Fitting a minibinder to a strand and helix of an SMI1/KNR4 family protein

An exposed strand offers backbone hydrogen bonds, but a partner can use them only if its side chains also fit their surroundings. On this target, an SMI1/KNR4 family protein from Gammaproteobacteria, the N-terminal strand and the helix after it mix oily groups with charged ones. The problem is to cover the first kind while leaving the second with water or a polar partner.

The target sequence is: MPQGIRVFAKEFLVENYDCSEYLSKYEGGYYDNEACLQLLLPISEVAIDTKHQHLVIGHAGSDGIEFCYRIHKPGVWVFYPIEFEFQMVAANIGQLIEGWCNGTIKV

The starting minibinder, 71 residues long, is: MIYEMNFTINVNGEEYYARKYLKSKEKLSDEELLRLLRKEAEKIAKEVYKEFKKIMKIPYIEMIATIEQVQ

The predicted pose of the binder on its target:
Amino acid sequence: MPQGIRVFAKEFLVENYDCSEYLSKYEGGYYDNEACLQLLLPISEVAIDTKHQHLVIGHAGSDGIEFCYRIHKPGVWVFYPIEFEFQMVAANIGQLIEGWCNGTIKV
Amino acid sequence: MIYEMNFTINVNGEEYYARKYLKSKEKLSDEELLRLLRKEAEKIAKEVYKEFKKIMKIPYIEMIATIEQVQ
């Protein structure tokens, strides 16, 4: 028996999380070959966290640290689940990827 | 061949259901069935968002969709 698929209303995502760049350029995810890390998730694996009001689009490693958009806020953020804290790390995904790959953005 | 699509739609904690049927002369592969299911689910999700945004500030919409052969 096939498992269910999760689907979102893309207009809802764009209007509330300002995530058009992700949907247009990174819907298939982004894999960092040097770090052996799926930095950004494909859309089928994206998650909405209604408690902390953020859209999870990636992971920074094994510690549960998330890359995300925040509802009605600009930029790309990191969520630290142990501290329950957000830190803006880039203005957009292009800058996140560039900074991650050259080491200027760290978590 | 008759395939049954079932949609469970959660809007801010409330569940809604829809069902659609797909008739095909030939047996479709799992890959094709999932493609058709996703296409229909995205259409439904867009329609649900349009309706619920009229009555809610932030309609958190999540959908689980399944498809199976029933005939």
């Amino acid at each position: 028996m096939p498992q269910g698929i999760r689907v979102f209303a893309k207009e809802f995502l764009v209007e509330n999380y300002d995530c058009s760049e992700y949907l247009s350029k990174y819907e298939g995810g982004y894999y960092d070959n040097e770090a052996c890390l799926q930095l950004l998730l494909p859309i089928s694996e994206v998650a909405i966290d209604t408690k902390h009001q953020h859209l999870v689009i990636g992971h920074a490693g094994s510690d549960g640290i998330e890359f995300c958009y925040r509802i009605h806020k600009p930029g790309v953020w990191v969520f630290y689940p142990i501290e329950f804290e957000f830190q803006m790390v880039a203005a957009n995904i292009g800058q996140l990827i560039e900074g991650w790959c050259n080491g200027t953005i760290k978590v | 061949m008759i395939y049954e699509m079932n949609f469970t739609i959660n809007v801010n904690g409330e569940e809604y259901y829809a069902r659609k049927y797909l008739k095909s002369k030939e047996k479709l592969s799992d890959e094709e069935l999932l493609r058709l299911l996703r296409k229909e689910a995205e259409k439904i999700a867009k329609e649900v968002y349009k309706e619920f945004k009229k009555i809610m500030k932030i309609p958190y919409i999540e959908m689980i969709a399944t498809i199976e052969q029933v005939q």

All structures and outcomes here are computed rather than measured, so read every effect on binding as a prediction. Each variant is made from the best design so far and compared with it. Residues belong to the binder unless identified as the target's.

What does the loop swap I58M do?

Result: The variant ranks lower. I58 rests against the target's F12, I71 and H72, whereas the methionine version cannot be placed reliably on the target. A compact, branched side chain may suit this patch better than a long, flexible one.

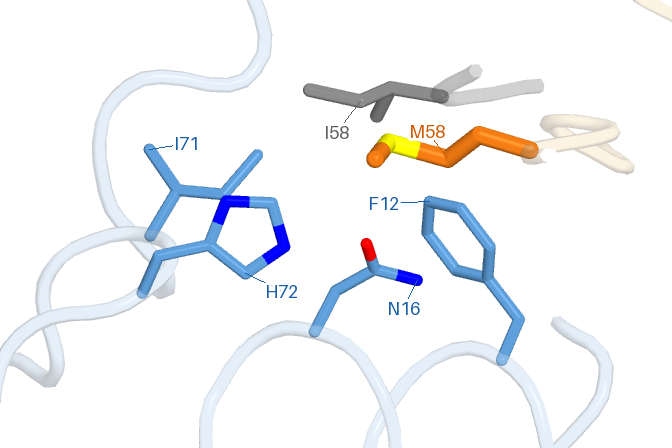
I58M beside target F12, N16, I71 and H72, with the old side chain in gray, the new one in orange and target residues in blue. Here and below, any dashes link polar atoms that lie close in one sampled model; the text follows the consensus of the predictions, so the two can differ.

What happens when K46A and Y49F are made together in the first helix?

Result: The modelled interface deteriorates sharply, leaving no dependable pose. K46 only grazes target A9 and E11, but Y49 lies across target A9, E11, F12 and E15 and hydrogen-bonds to that last glutamate. Phenylalanine lacks the hydroxyl for this bond, a plausible cause, although the two swaps are not tested separately.

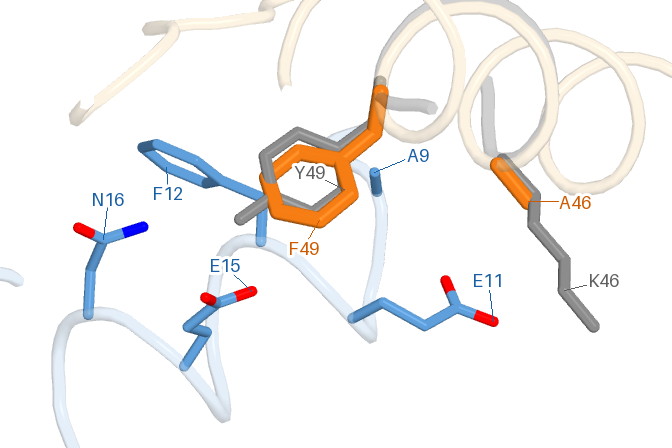
Y49F and K46A with target A9, E11, F12, E15 and N16.

How does the same helix respond to L37V with K53H?

Result: This pair ranks far lower, and its placement is uncertain. Beforehand, L37 touches target I5 and K53 forms a salt bridge with target E15. Valine has less reach than leucine, and histidine is shorter than lysine and mostly uncharged, so either swap could be responsible.

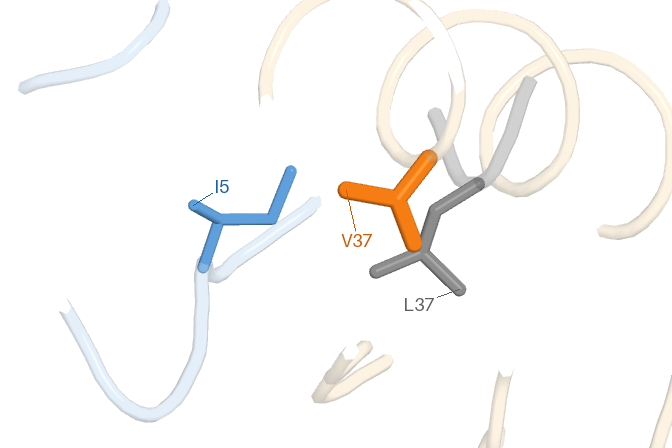
L37V next to target I5.

What comes of A45L in the first helix and A65G in the third strand?

Result: The modelled interface deteriorates. A45 sits against target A9, yet the larger leucine only brushes target V7, F8 and A9. G65 keeps the backbone hydrogen bond to target I5. Some contacts appear elsewhere, but Y49, I58 and Y60 lose their packing against target E15, I71 and T50, respectively. Leucine may displace the helix, or glycine may loosen the strand.

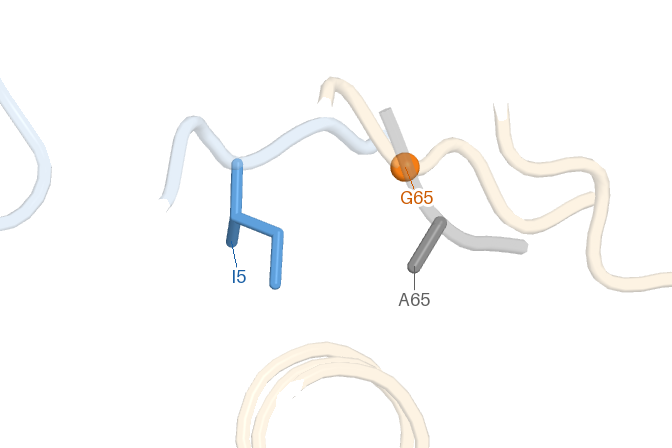
A65G alongside target I5.

How does E42Y with I67T compare with the starting design?

Result: It ranks higher and becomes the best design so far. Y42 keeps the glutamate's contact with target V7 and adds target K10, whose long side chain can lie against an aromatic ring. Position 67 stays marginal, skimming target P2 before and target M1 and P2 afterward. E62 also gains packing against target R6 and F8, and A65 against target I5. Tyrosine seems the likelier contributor, but neither swap is isolated, and both carry forward.

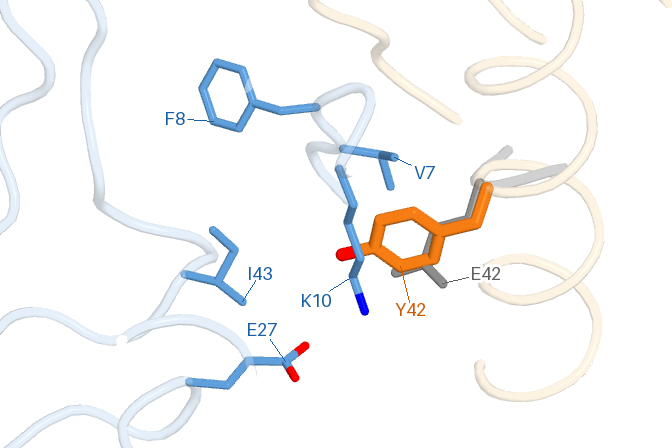
E42Y among target V7, F8, K10, E27 and I43.

What if A45L is paired with the strand swap M63I?

Result: The combination ranks lower. I63 preserves the backbone hydrogen bond to target V7 and adds packing there, while L45 reaches target F8 as well as A9. However, Y49 loses its contact with target F12 and its hydrogen bond to target E15. Both leucine variants thus disturb Y49, suggesting that bulk at position 45 shifts the next turn of the helix.

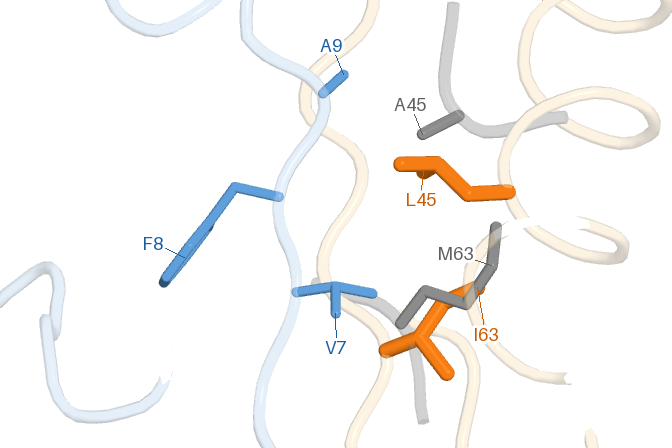
M63I and A45L facing target V7, F8 and A9.

What is the effect of I61M alone, in the third strand?

Result: The modelled interface improves, and M61 is kept. Where isoleucine meets target A9, methionine reaches the ring of target F12, a good partner for a pliable, sulfur-containing chain. K53 gains a salt bridge to target E11, and the I58 backbone a hydrogen bond to target N16. These gains apparently outweigh losses that include I58 against target I71 and Y60 against target F12.

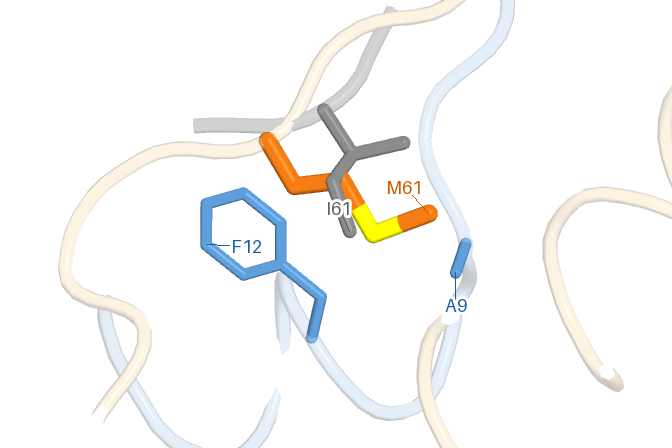
I61M with target A9 and F12.

How do the neighbouring swaps E62D and M63I fare?

Result: Together they rank higher, and both join the best design so far. The shorter aspartate still lies against target R6 and F8 and now forms a salt bridge with the arginine. I63 retains the backbone bond to target V7, while Y60 picks up target F8 and M61 picks up target A9. Charge pairing could help, as could isoleucine's preference for strands, but their shares are unknown.

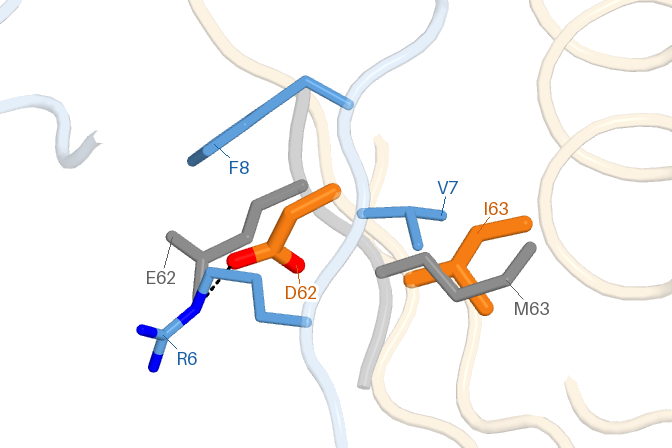
E62D and M63I opposite target R6, V7 and F8.

What follows from I64A, one step along the strand?

Result: The ranking is essentially unchanged, and I64 stays. Isoleucine leans on target R6, whereas alanine scarcely reaches target I5 or R6. The salt bridge from D62 to target R6 disappears, and I63 gains packing against target V7. Neither that bridge nor bulk at position 64 therefore looks essential.

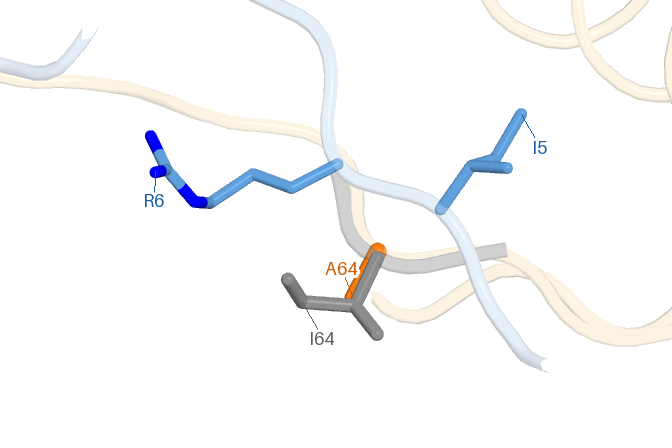
I64A near target I5 and R6.

What do A41V in the helix and Y60Q in the loop do together?

Result: The variant ranks much lower, with no trustworthy bound arrangement. A41 normally fits against target V7, and Y60 covers target F8, I48 and T50. Valine may crowd a close approach, while glutamine puts a polar amide where a ring meets a largely hydrophobic patch. Either could explain the fall.

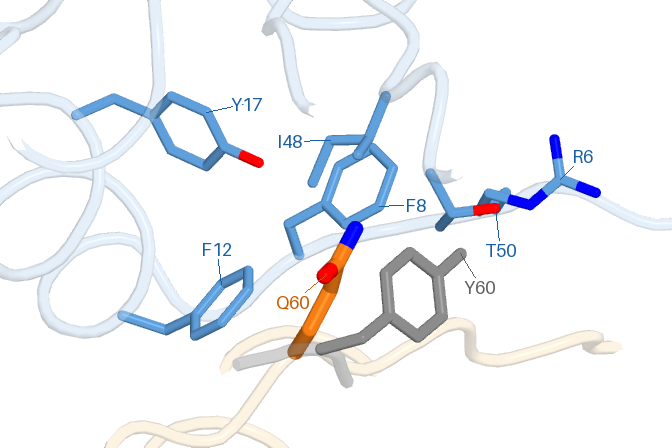
Y60Q, overlaid on the earlier design's pose, with target R6, F8, F12, Y17, I48 and T50.

What about two helix phenylalanines, L34F and A45F?

Result: The modelled interface deteriorates severely, and no convincing pose emerges. L34 hardly meets target I5, whereas A45 directly faces target A9. All the variants that enlarge position 45 rank lower, which points to limited room there, although each carries a second swap.

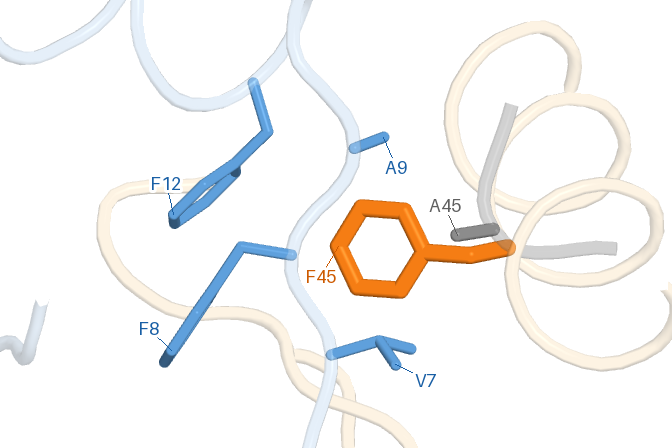
A45F with target V7, F8, A9 and F12.

Where does L34K with A65M rank?

Result: It ranks far lower. K34 actually makes fuller contact with target I5 than leucine does. M65 keeps its backbone bond to that residue but loses alanine's packing against it. Farther away, K53 loses its bridge to target E11 and M61 leaves target F12, so a change at one end may alter how the whole binder sits.

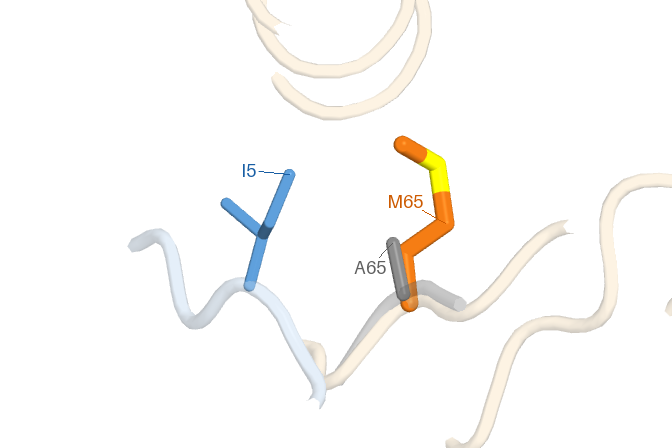
A65M beside target I5.

What happens when the reversal Y42E accompanies Y60N?

Result: There is a large deterioration in the modelled interface. E42 holds on to target V7 but gives up target K10. N60 touches target F12 instead of the patch formed by target F8, I48 and T50. M61 also loses target A9. Removing broad aromatic surfaces probably matters, though the cost cannot be divided between the two positions.

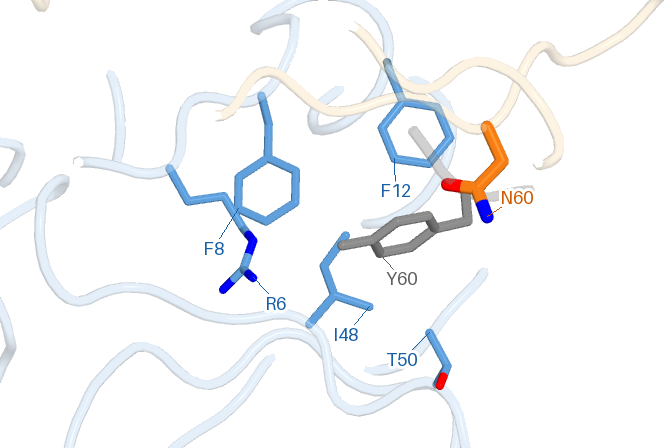
Y60N among target R6, F8, F12, I48 and T50.

How does the single swap M61V perform?

Result: Valine ranks far lower than methionine. M61 contacts target A9 and F12, while V61 merely skims target V7, F8 and A9. The bridge from K53 to target E11 goes, and Y60 moves from target F8 to F12. As with the original isoleucine, a side chain branched near the backbone seems unable to reach target F12.

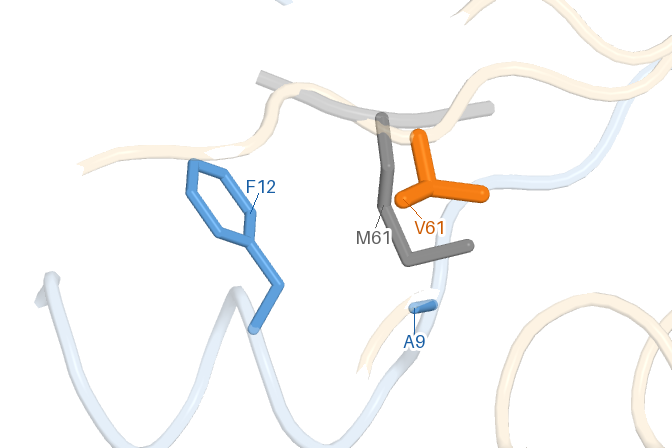
M61V with target A9 and F12.

Does R38M in the first helix change the ranking?

Result: The modelled interface holds about level, and R38 is retained. Both side chains lie against target I5. This suggests that the contact uses arginine's hydrocarbon stem, which methionine can mimic, and depends little on charge.

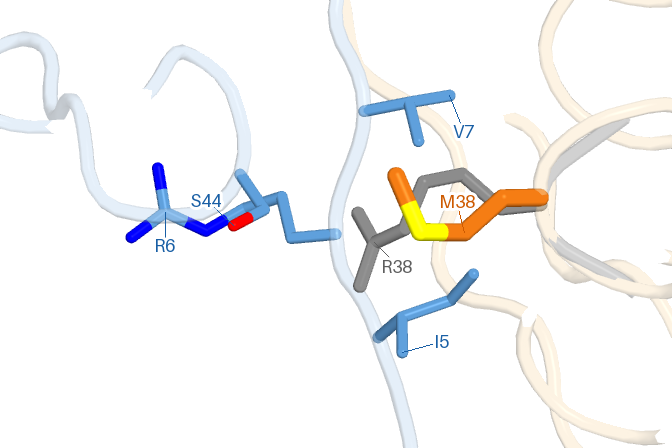
R38M near target I5, R6, V7 and S44.

What does Y42E do in combination with M61P?

Result: The modelled interface deteriorates greatly. E42 again loses target K10, and P61 keeps target F12 but loses target A9. Despite some new contacts elsewhere, Y60 and D62 both leave target F8, and K53 no longer pairs with target E11. Proline restricts the backbone and lacks an amide hydrogen, so it may distort the strand, but the missing tyrosine could also contribute.

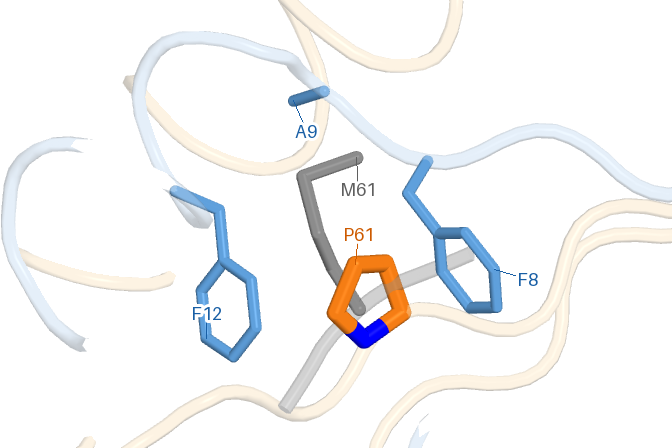
M61P beside target F8, A9 and F12.

The best design overall carries E42Y, I61M, E62D, M63I and I67T. It ranks far higher than the start, and its interface is predicted with confidence.

Its sequence is: MIYEMNFTINVNGEEYYARKYLKSKEKLSDEELLRLLRKEAYKIAKEVYKEFKKIMKIPYMDIIATTEQVQ

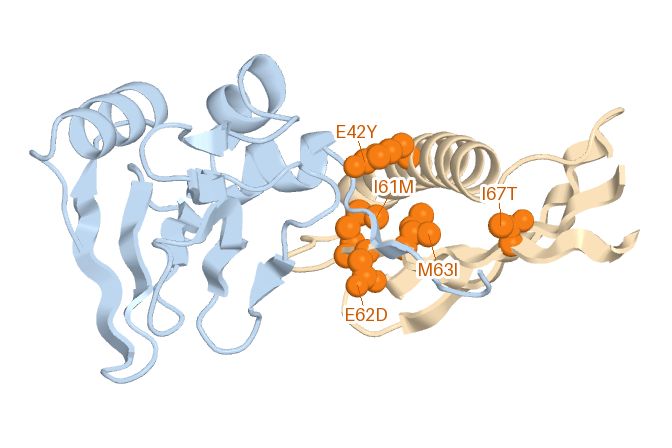
The whole final complex, with the target in pale blue, the binder in pale orange and side chains that differ from the start as orange spheres.

For this target, the predictions favor a binder strand whose backbone at positions 63 and 65 pairs with target V7 and I5. Nearby, they favor a long, flexible methionine at 61 spanning target A9 and F12, isoleucine at 58 against target F12, and tyrosine at 60 over target F8, I48 and T50. D62 and I63 are favored as a pair.

Along the helix, the preferred design has L37 against target I5, small alanines at 41 and 45, and an aromatic Y42 against target V7 and K10. The target's acidic residues are met by Y49, which hydrogen-bonds to target E15, and K53, which bridges target E11 and E15. Position 38 tolerates methionine, and position 64 alanine.

The predictions argue most directly against valine at 61 and methionine at 58, each tested alone. Paired swaps suggest, less certainly, avoiding bulk at 41, 45 and 65, proline at 61, shorter side chains at 37 and 53, and loss of the tyrosines at 42, 49 and 60.